User: The target is a thiol-disulfide isomerase/thioredoxin from Allomuricauda pacifica: MFCLSTFTGVCQDYNQEITMENGKKFMVGKITEEGLNNEPYQTWFKNGYESYMVDEQITKMFKKSLKKHDVKLFLGTWCGDSKREVPRVLKILKKCEFPKSQLEIVALDRRKEHYKKSPTGEEKGWSIVKVPTIIFLKDGKEVNRIVESPIESLEEDMAQILLDKPYTPNYAHLSKTK

The starting design is a 77-residue minibinder: QDLEGLPPEEAVVRLRAALQRLKAKSVELQAGYEAFMAANAGNQDDEVLEEGRDRFFWAVFTQKDIEYVQRMIKRLQ

In silico complex, binder last:
């Protein structure tokens, strides 16, 4: 807990990092994209981000609808699926000029007693069963989500969701446990 | 590798180059997965099992990436 000012500022704890006994590091809580541009995350993040070729024919179909949504991105910096998909979804959002103010990125714990939890609780009530999970919200209500990996591609799945077409996320039967 | 603002013909050239790189990567990933599994046959260490699953899924998703790029090329032609 680090609050540098009690007068006018808000003390925010972003990009918190945990070092395990074996020296492995991971992030927990609210993070920024810039936090992923530091070791040990930068290699997989930058490689995935730079190499992904965004399908602009598809993104132009949903770009306007996307901007009317908030996006919650839950990830594990320790998770192979997150390492694959997170750079890609962030590149898609960048190409769509998605406002950072409408994006919340939350890193979840890998340790057994804290598994898939944030120390500040941002996952509570969202039934996060796998990472990454990308939730699209409109007017504070969930429209749909992409869970773990896309069914077709991130852009094709996003088009289904953001253009109000049928979409059933992976693990839909399991996420109802809340 | 951005495609933004490119004429369709130029975008296809870049996508075909990316497709060749993905196909080469797919061959590499499949060979690496097979070698890893052979070298670690019967090893039940959690980190080894996790590495095997990661290698498997990277190979699977690289093949899905190939198919995705092929769909992009088709849409531009």
């Amino acid at each position: 807990m680090f609050c540098l000012s009690t007068f006018t500022g808000v003390c925010q704890d972003y990009n918190q990092e945990i070092t395990m006994e074996n020296g492995k590091k991971f992030m927990v809580g609210k993070i920024t994209e810039e936090g992923l541009n530091n070791e040990p995350y930068q290699t997989w993040f930058k490689n995935g981000y730079e190499s992904y070729m965004v399908d602009e024919q598809i993104t132009k179909m949903f770009k306007k609808s996307l901007k009317k949504h908030d996006v919650k991105l839950f990830l594990g910096t320790w998770c192979g699926d997150s390492k694959r998909e997170v750079p890609r979804v962030l590149k898609i959002l960048k190409k769509c000029e998605f406002p950072k103010s409408q994006l919340e990125i939350v890193a979840l714990d890998r340790r057994k007693e804290h598994y898939k939890k944030s120390p500040t609780g941002e996952e509570k009530g969202w039934s996060i069963v796998k990472v990454p999970t990308i939730i699209f919200l409109k007017d504070g209500k969930e429209v749909n989500r992409i869970v773990e990996s896309p069914i077709e591609s991130l852009e094709e799945d996003m088009a289904q969701i953001l253009l109000d077409k049928p979409y059933t996320p992976n693990y839909a039967h399991l996420s109802k446990t809340k | 590798q951005d495609l933004e603002g490119l004429p369709p013909e130029e975008a296809v050239v870049r996508l075909r180059a990316a497709l060749q790189r993905l196909k080469a990567k797919s061959v590499e990933l499949q060979a690496g997965y097979e070698a890893f599994m052979a070298a670690n046959a019967g090893n039940q260490d959690d980190e080894v099992l996790e590495e095997g699953r990661d290698r498997f899924f990277w190979a699977v998703f690289t093949q899905k990436d190939i198919e995705y790029v092929q769909r992009m090329i088709k849409r531009l032609q």

Where do they meet?

Advisor: The binder's second helix lies across a largely charged surface, pairing with target K24, R110, R88, E156 and D55. Its opening loop sits by target M53, E56 and K95, and its first helix also reaches M53. Every structure and effect here is a prediction, with no measurements behind it.

User: Does L15->Y + E47->Y reduce the binder's affinity?

Advisor: Yes, predicted affinity falls sharply. In the starting design, binder L15 rests against target M53 and binder E47 forms a salt bridge with target K24. The variant has no reliable pose. Crowding at 15 or the lost charge at 47 could be responsible.

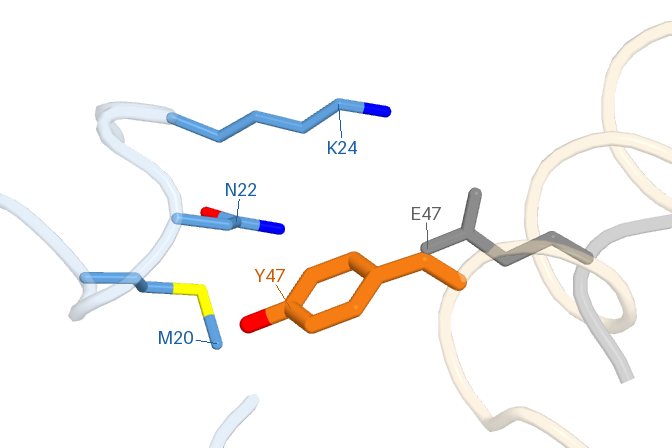
E47->Y near target M20, N22 and K24, with the old side chain gray, the new one orange and target residues blue. Each close-up shows one of several predicted models, with close polar atoms joined by dashes; the discussion ignores those that don't recur across predictions.

User: How does R71->D affect recognition of the target?

Advisor: Predicted recognition suffers badly. Binder R71, on the second helix, pairs with target E156. Aspartate plausibly turns that attraction into repulsion, and no convincing complex emerges.

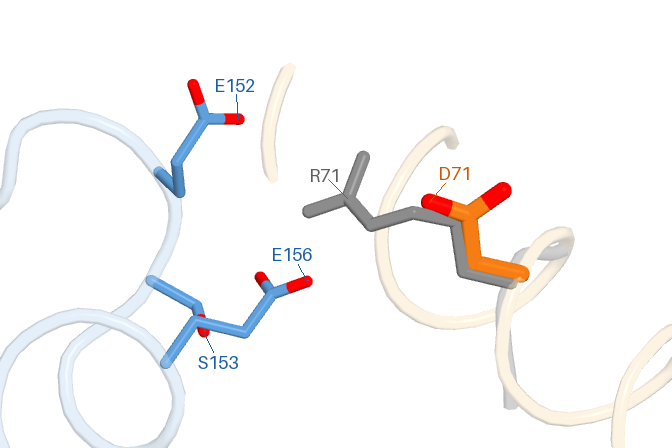
R71->D overlaid on the starting pose, near target E152, S153 and E156.

User: Does E4->Y + A18->G outperform the starting design?

Advisor: Yes, it is predicted to bind better and becomes the current lead. Binder E4 bridges to target K95 but also sits by the like-charged E56. Tyrosine lies against both, perhaps relieving repulsion. Position 18, in the first helix, only grazes target M53 either way. Contacts also change around binder Q1 and Y68, and neither substitution can be credited alone.

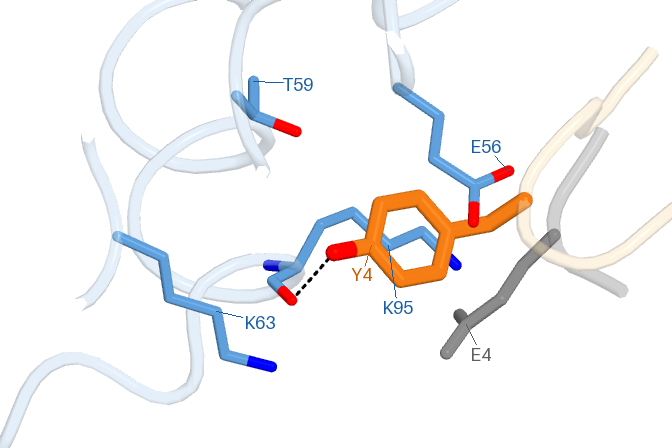
E4->Y near target E56, T59, K63 and K95.

User: Is F61->I + L76->E likely to hurt the interaction?

Advisor: Yes, the prediction is weaker binding. Binder F61 lies against target R84 and S149, while isoleucine keeps only R84. At the helix end, binder E76 hydrogen-bonds to target Q57, which leucine simply touches. The pose shifts and binder Y68 loses contact with target D55, so the cost may be spread across the helix.

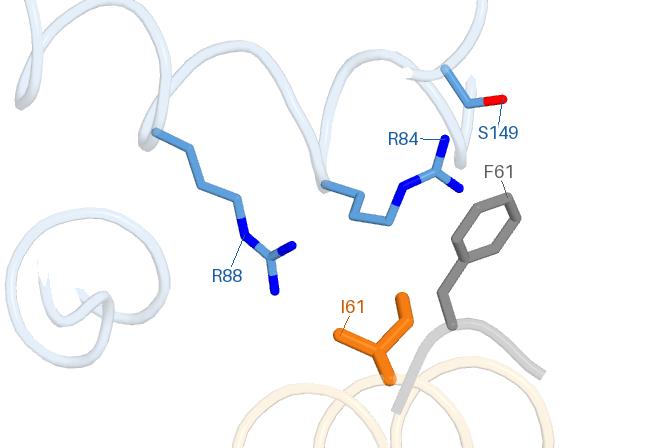
F61->I near target R84, R88 and S149.

User: Does L6->F lower affinity?

Advisor: Yes, computed affinity drops. Neither side chain at this binder loop position touches the target consistently, so the contacts offer no explanation.

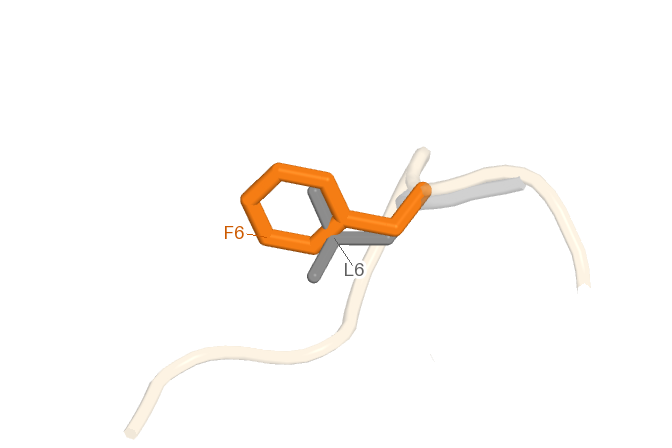
L6->F, with no target residue close enough to show.

User: What does L15->W + Y68->F do to recognition?

Advisor: Modelled recognition is far poorer. Binder Y68, on the second helix, hydrogen-bonds to target D55, S153 and E155, and phenylalanine lacks its hydroxyl. Tryptophan adds bulk at binder position 15, beside target M53. Either could explain why this candidate finds no dependable pose.

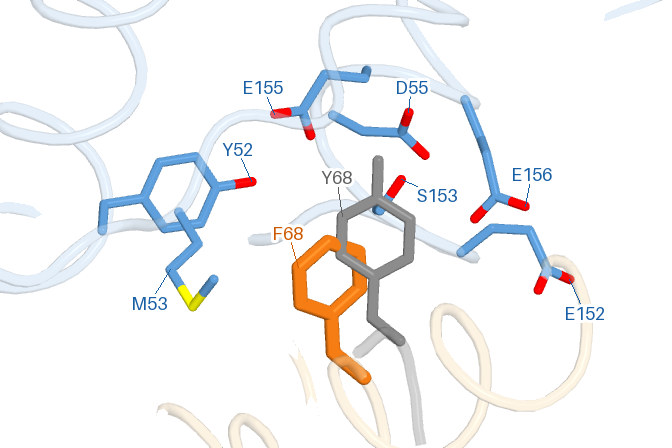
Y68->F near target Y52, M53, D55 and the stretch from E152 to E156.

User: Does R71->N + R75->Q beat the current lead?

Advisor: No, it is predicted to fall far short. These binder arginines form salt bridges with target E156 and D55 respectively, and R75 also touches target I58. With shorter, neutral amides the pose becomes uncertain, suggesting that this acidic patch favors positive charge.

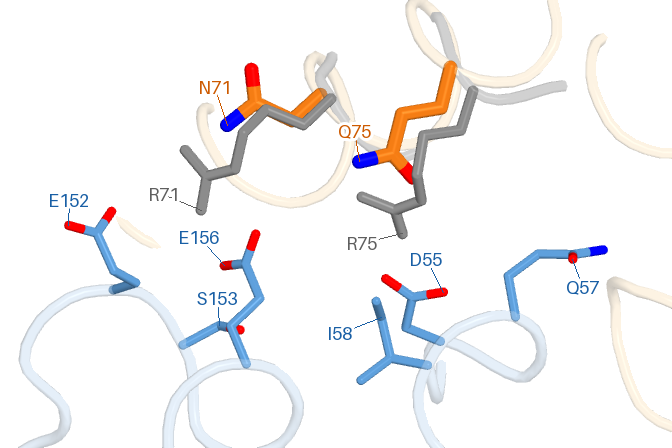
R71->N + R75->Q overlaid on the lead's pose, near target D55, Q57, I58 and E156.

User: Would D2->L + D65->L harm the interaction?

Advisor: Yes, severely, according to the prediction. Binder D2, in the loop, pairs with target K95, and binder D65, on the second helix, with target R88. Leucine can replace neither salt bridge, and no trustworthy pose remains. The individual costs cannot be separated.

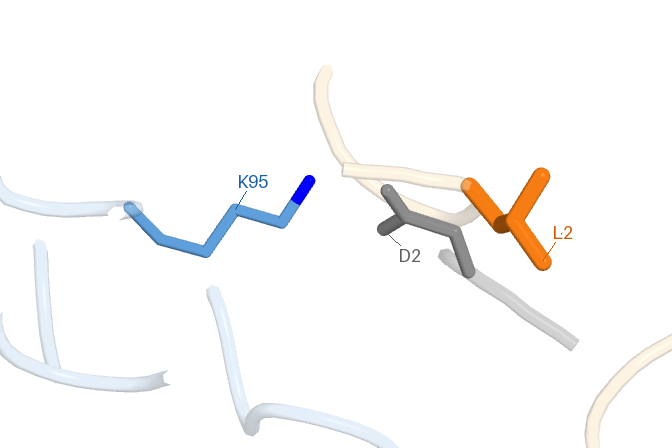
D2->L overlaid on the lead's pose, near target K95.

User: Does L15->T + F57->S reduce affinity?

Advisor: No, predicted affinity rises, and this candidate becomes the current lead. Binder F57, on the second helix, has no lasting target contact, whereas serine hydrogen-bonds to target R84. Binder T15 only brushes target M53, a lighter contact than leucine's. The new bond may help, but the substitutions arrive together and binder Y68 also rearranges its contacts.

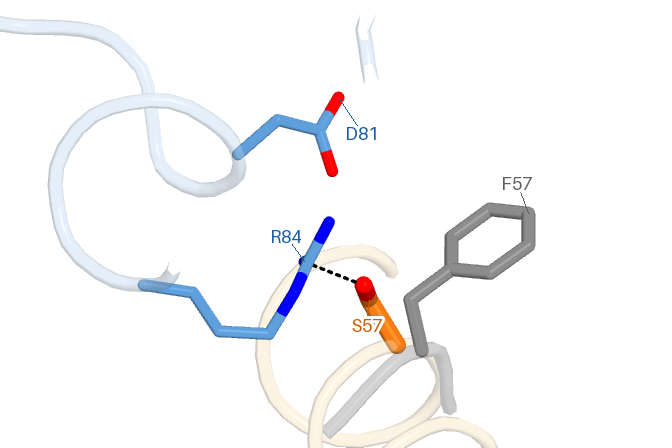
F57->S near target D81 and R84.

User: How does recognition respond to L3->K?

Advisor: It is predicted to suffer. Binder L3 rests on target M53, while lysine makes no consistent contact. Neighboring links go too, including binder D2's salt bridge with target K95, so the loop probably sits less well.

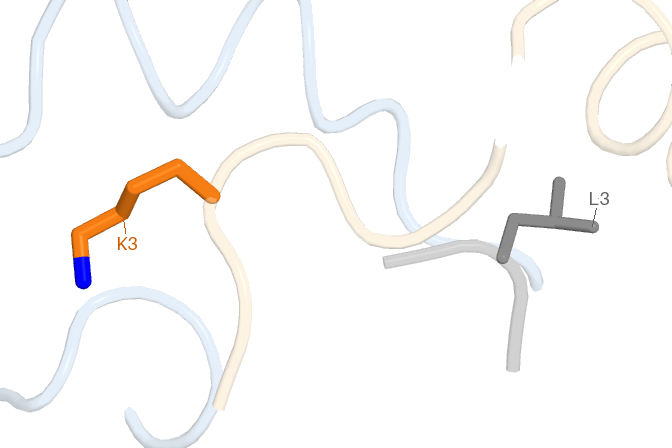
L3->K with the previous binder overlaid on the new pose and no target residue close enough to show.

User: Does Y68->K outperform the current lead?

Advisor: Yes, it is predicted to, and it takes over as lead. Binder Y68 lies among target Y52, D55 and S153 and hydrogen-bonds to E155. Lysine forms a salt bridge with E155, hydrogen-bonds to Y52 and the backbone of M53, and still touches S153. A flexible, positively charged donor seems well suited to this acidic pocket. Binder R75 also gains a hydrogen bond to target Q57, although binder L3 leaves target M53.

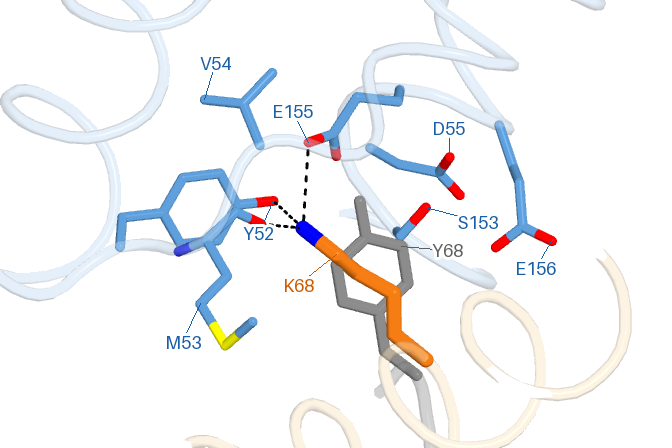
Y68->K near target Y52, M53, D55, S153 and E155.

User: Is E47->D + F61->L likely to hurt?

Advisor: No, the modelled interaction is about the same, so the lead stays. Binder D47 keeps the salt bridge with target K24, and binder L61 keeps the contacts with target R84 and S149. An aromatic ring seems unnecessary at 61.

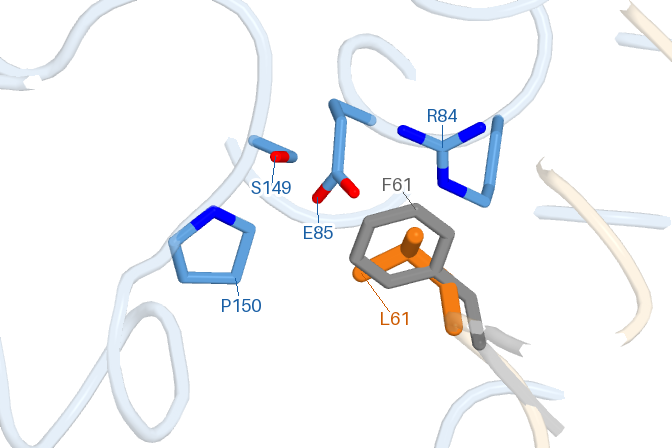
F61->L near target R84, E85, S149 and P150.

User: Does L76->W weaken affinity?

Advisor: No, predicted affinity holds steady. Binder L76 just skims target Q57, and tryptophan makes fuller contact. That extra surface at the helix end apparently adds little, and the lead is unchanged.

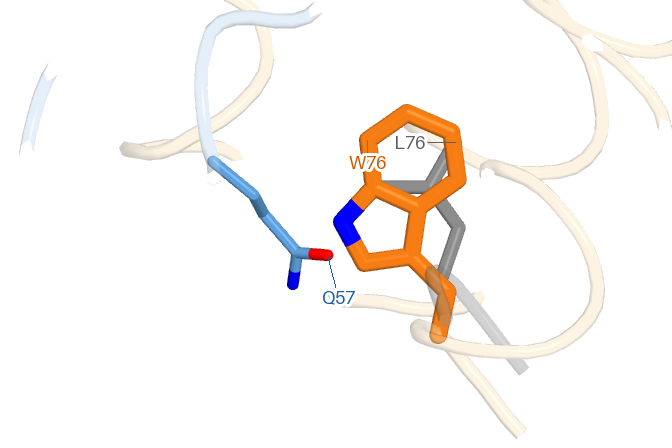
L76->W near target Q57.

User: What is the effect of K68->L + R71->K on recognition?

Advisor: Predicted recognition declines. Binder L68 still touches target S153 but gives up the hydrogen bonds and the salt bridge with E155. Binder K71 keeps its charge yet fails to hold target E156, perhaps because lysine is shorter than arginine. Both losses could contribute.

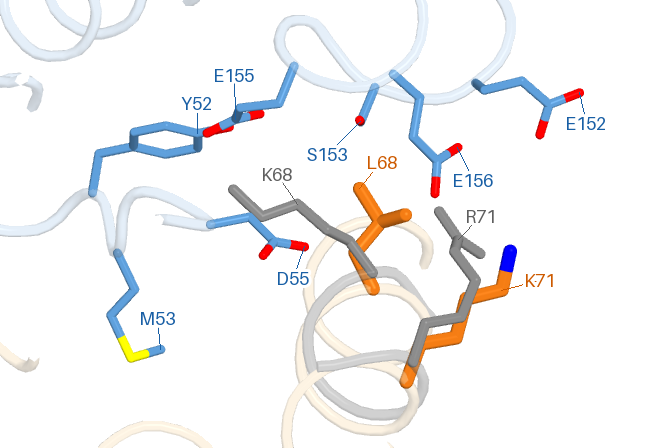
K68->L + R71->K near target Y52, M53, E155 and E156.

User: Does Y4->E + E47->D do better than the current lead?

Advisor: No, they are predicted to perform alike, so the lead stands. Binder Y4 lies against target E56. Glutamate brings back the like charge but makes a backbone hydrogen bond to E56 and touches target K60. Binder D47 again pairs with target K24. Tyrosine at 4 therefore looks dispensable here, which cautions against crediting it with the earlier gain.

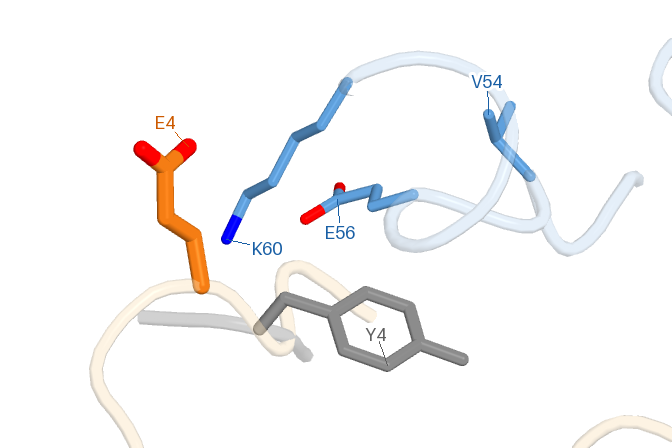
Y4->E near target V54, E56 and K60.

User: Is D54->P + D65->L likely to damage the interaction?

Advisor: Yes, the predicted damage is large. Binder D54 scarcely meets target G80, but proline there could distort the second helix. Binder L65 again cannot pair with target R88. No credible pose results, and either change could be the cause.

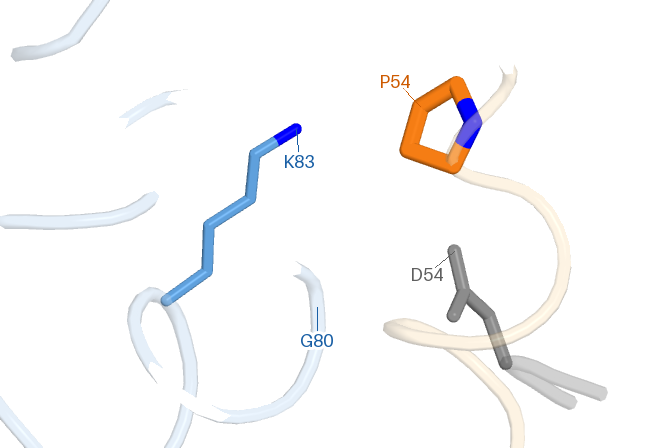
D54->P overlaid on the lead's pose, near target G80 and K83.

User: Does L3->F cost any affinity?

Advisor: No, computed affinity is essentially unchanged. Binder L3 has no regular target contact in this lead, and phenylalanine merely grazes target E56. Binder M72 gains contact with target M53 as binder T15 loses it, possibly an even trade.

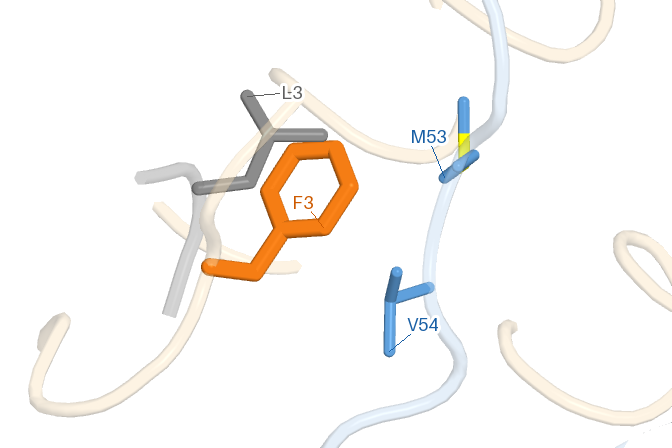
L3->F near target M53 and V54.

User: Which design is best overall?

Advisor: The current lead, carrying E4->Y + L15->T + A18->G + F57->S + Y68->K. It is predicted to bind far better than the start, with a confidently modelled interface: QDLYGLPPEEAVVRTRAGLQRLKAKSVELQAGYEAFMAANAGNQDDEVLEEGRDRFSWAVFTQKDIEKVQRMIKRLQ

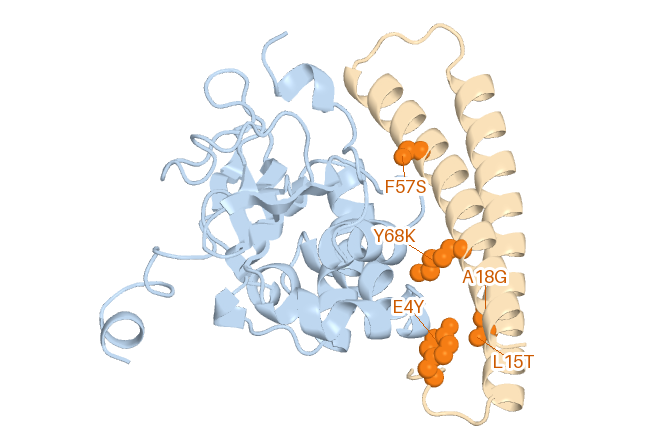
The final complex, with the target pale blue, the binder pale orange and the substituted side chains as orange spheres.

User: What does this target want from a binder?

Advisor: The predictions favor a second helix whose charges complement the target's. The clearest evidence is for lysine at binder position 68, reaching target E155, Y52 and the M53 backbone, and arginine at 71, facing target E156. Paired substitutions also support arginine at 75 for target D55 and aspartate at 65 for target R88. Either acidic residue serves at 47, opposite target K24.

Around target R84, the favored design has serine at 57, tryptophan at 58, and phenylalanine at 61, where leucine also fits. Binder K64 bonds to the backbone of target I151. Threonine at 15 is accommodated beside target M53, and positions 4 and 76 allow some variation.

The predictions argue against aspartate at 71, phenylalanine at 6 and, at least while that position touches target M53, lysine at 3. With less certainty, since these come only in pairs, they disfavor large aromatics at 15, isoleucine at 61, proline at 54, and side chains that give up the polar contacts at 65, 68, 71 or 75.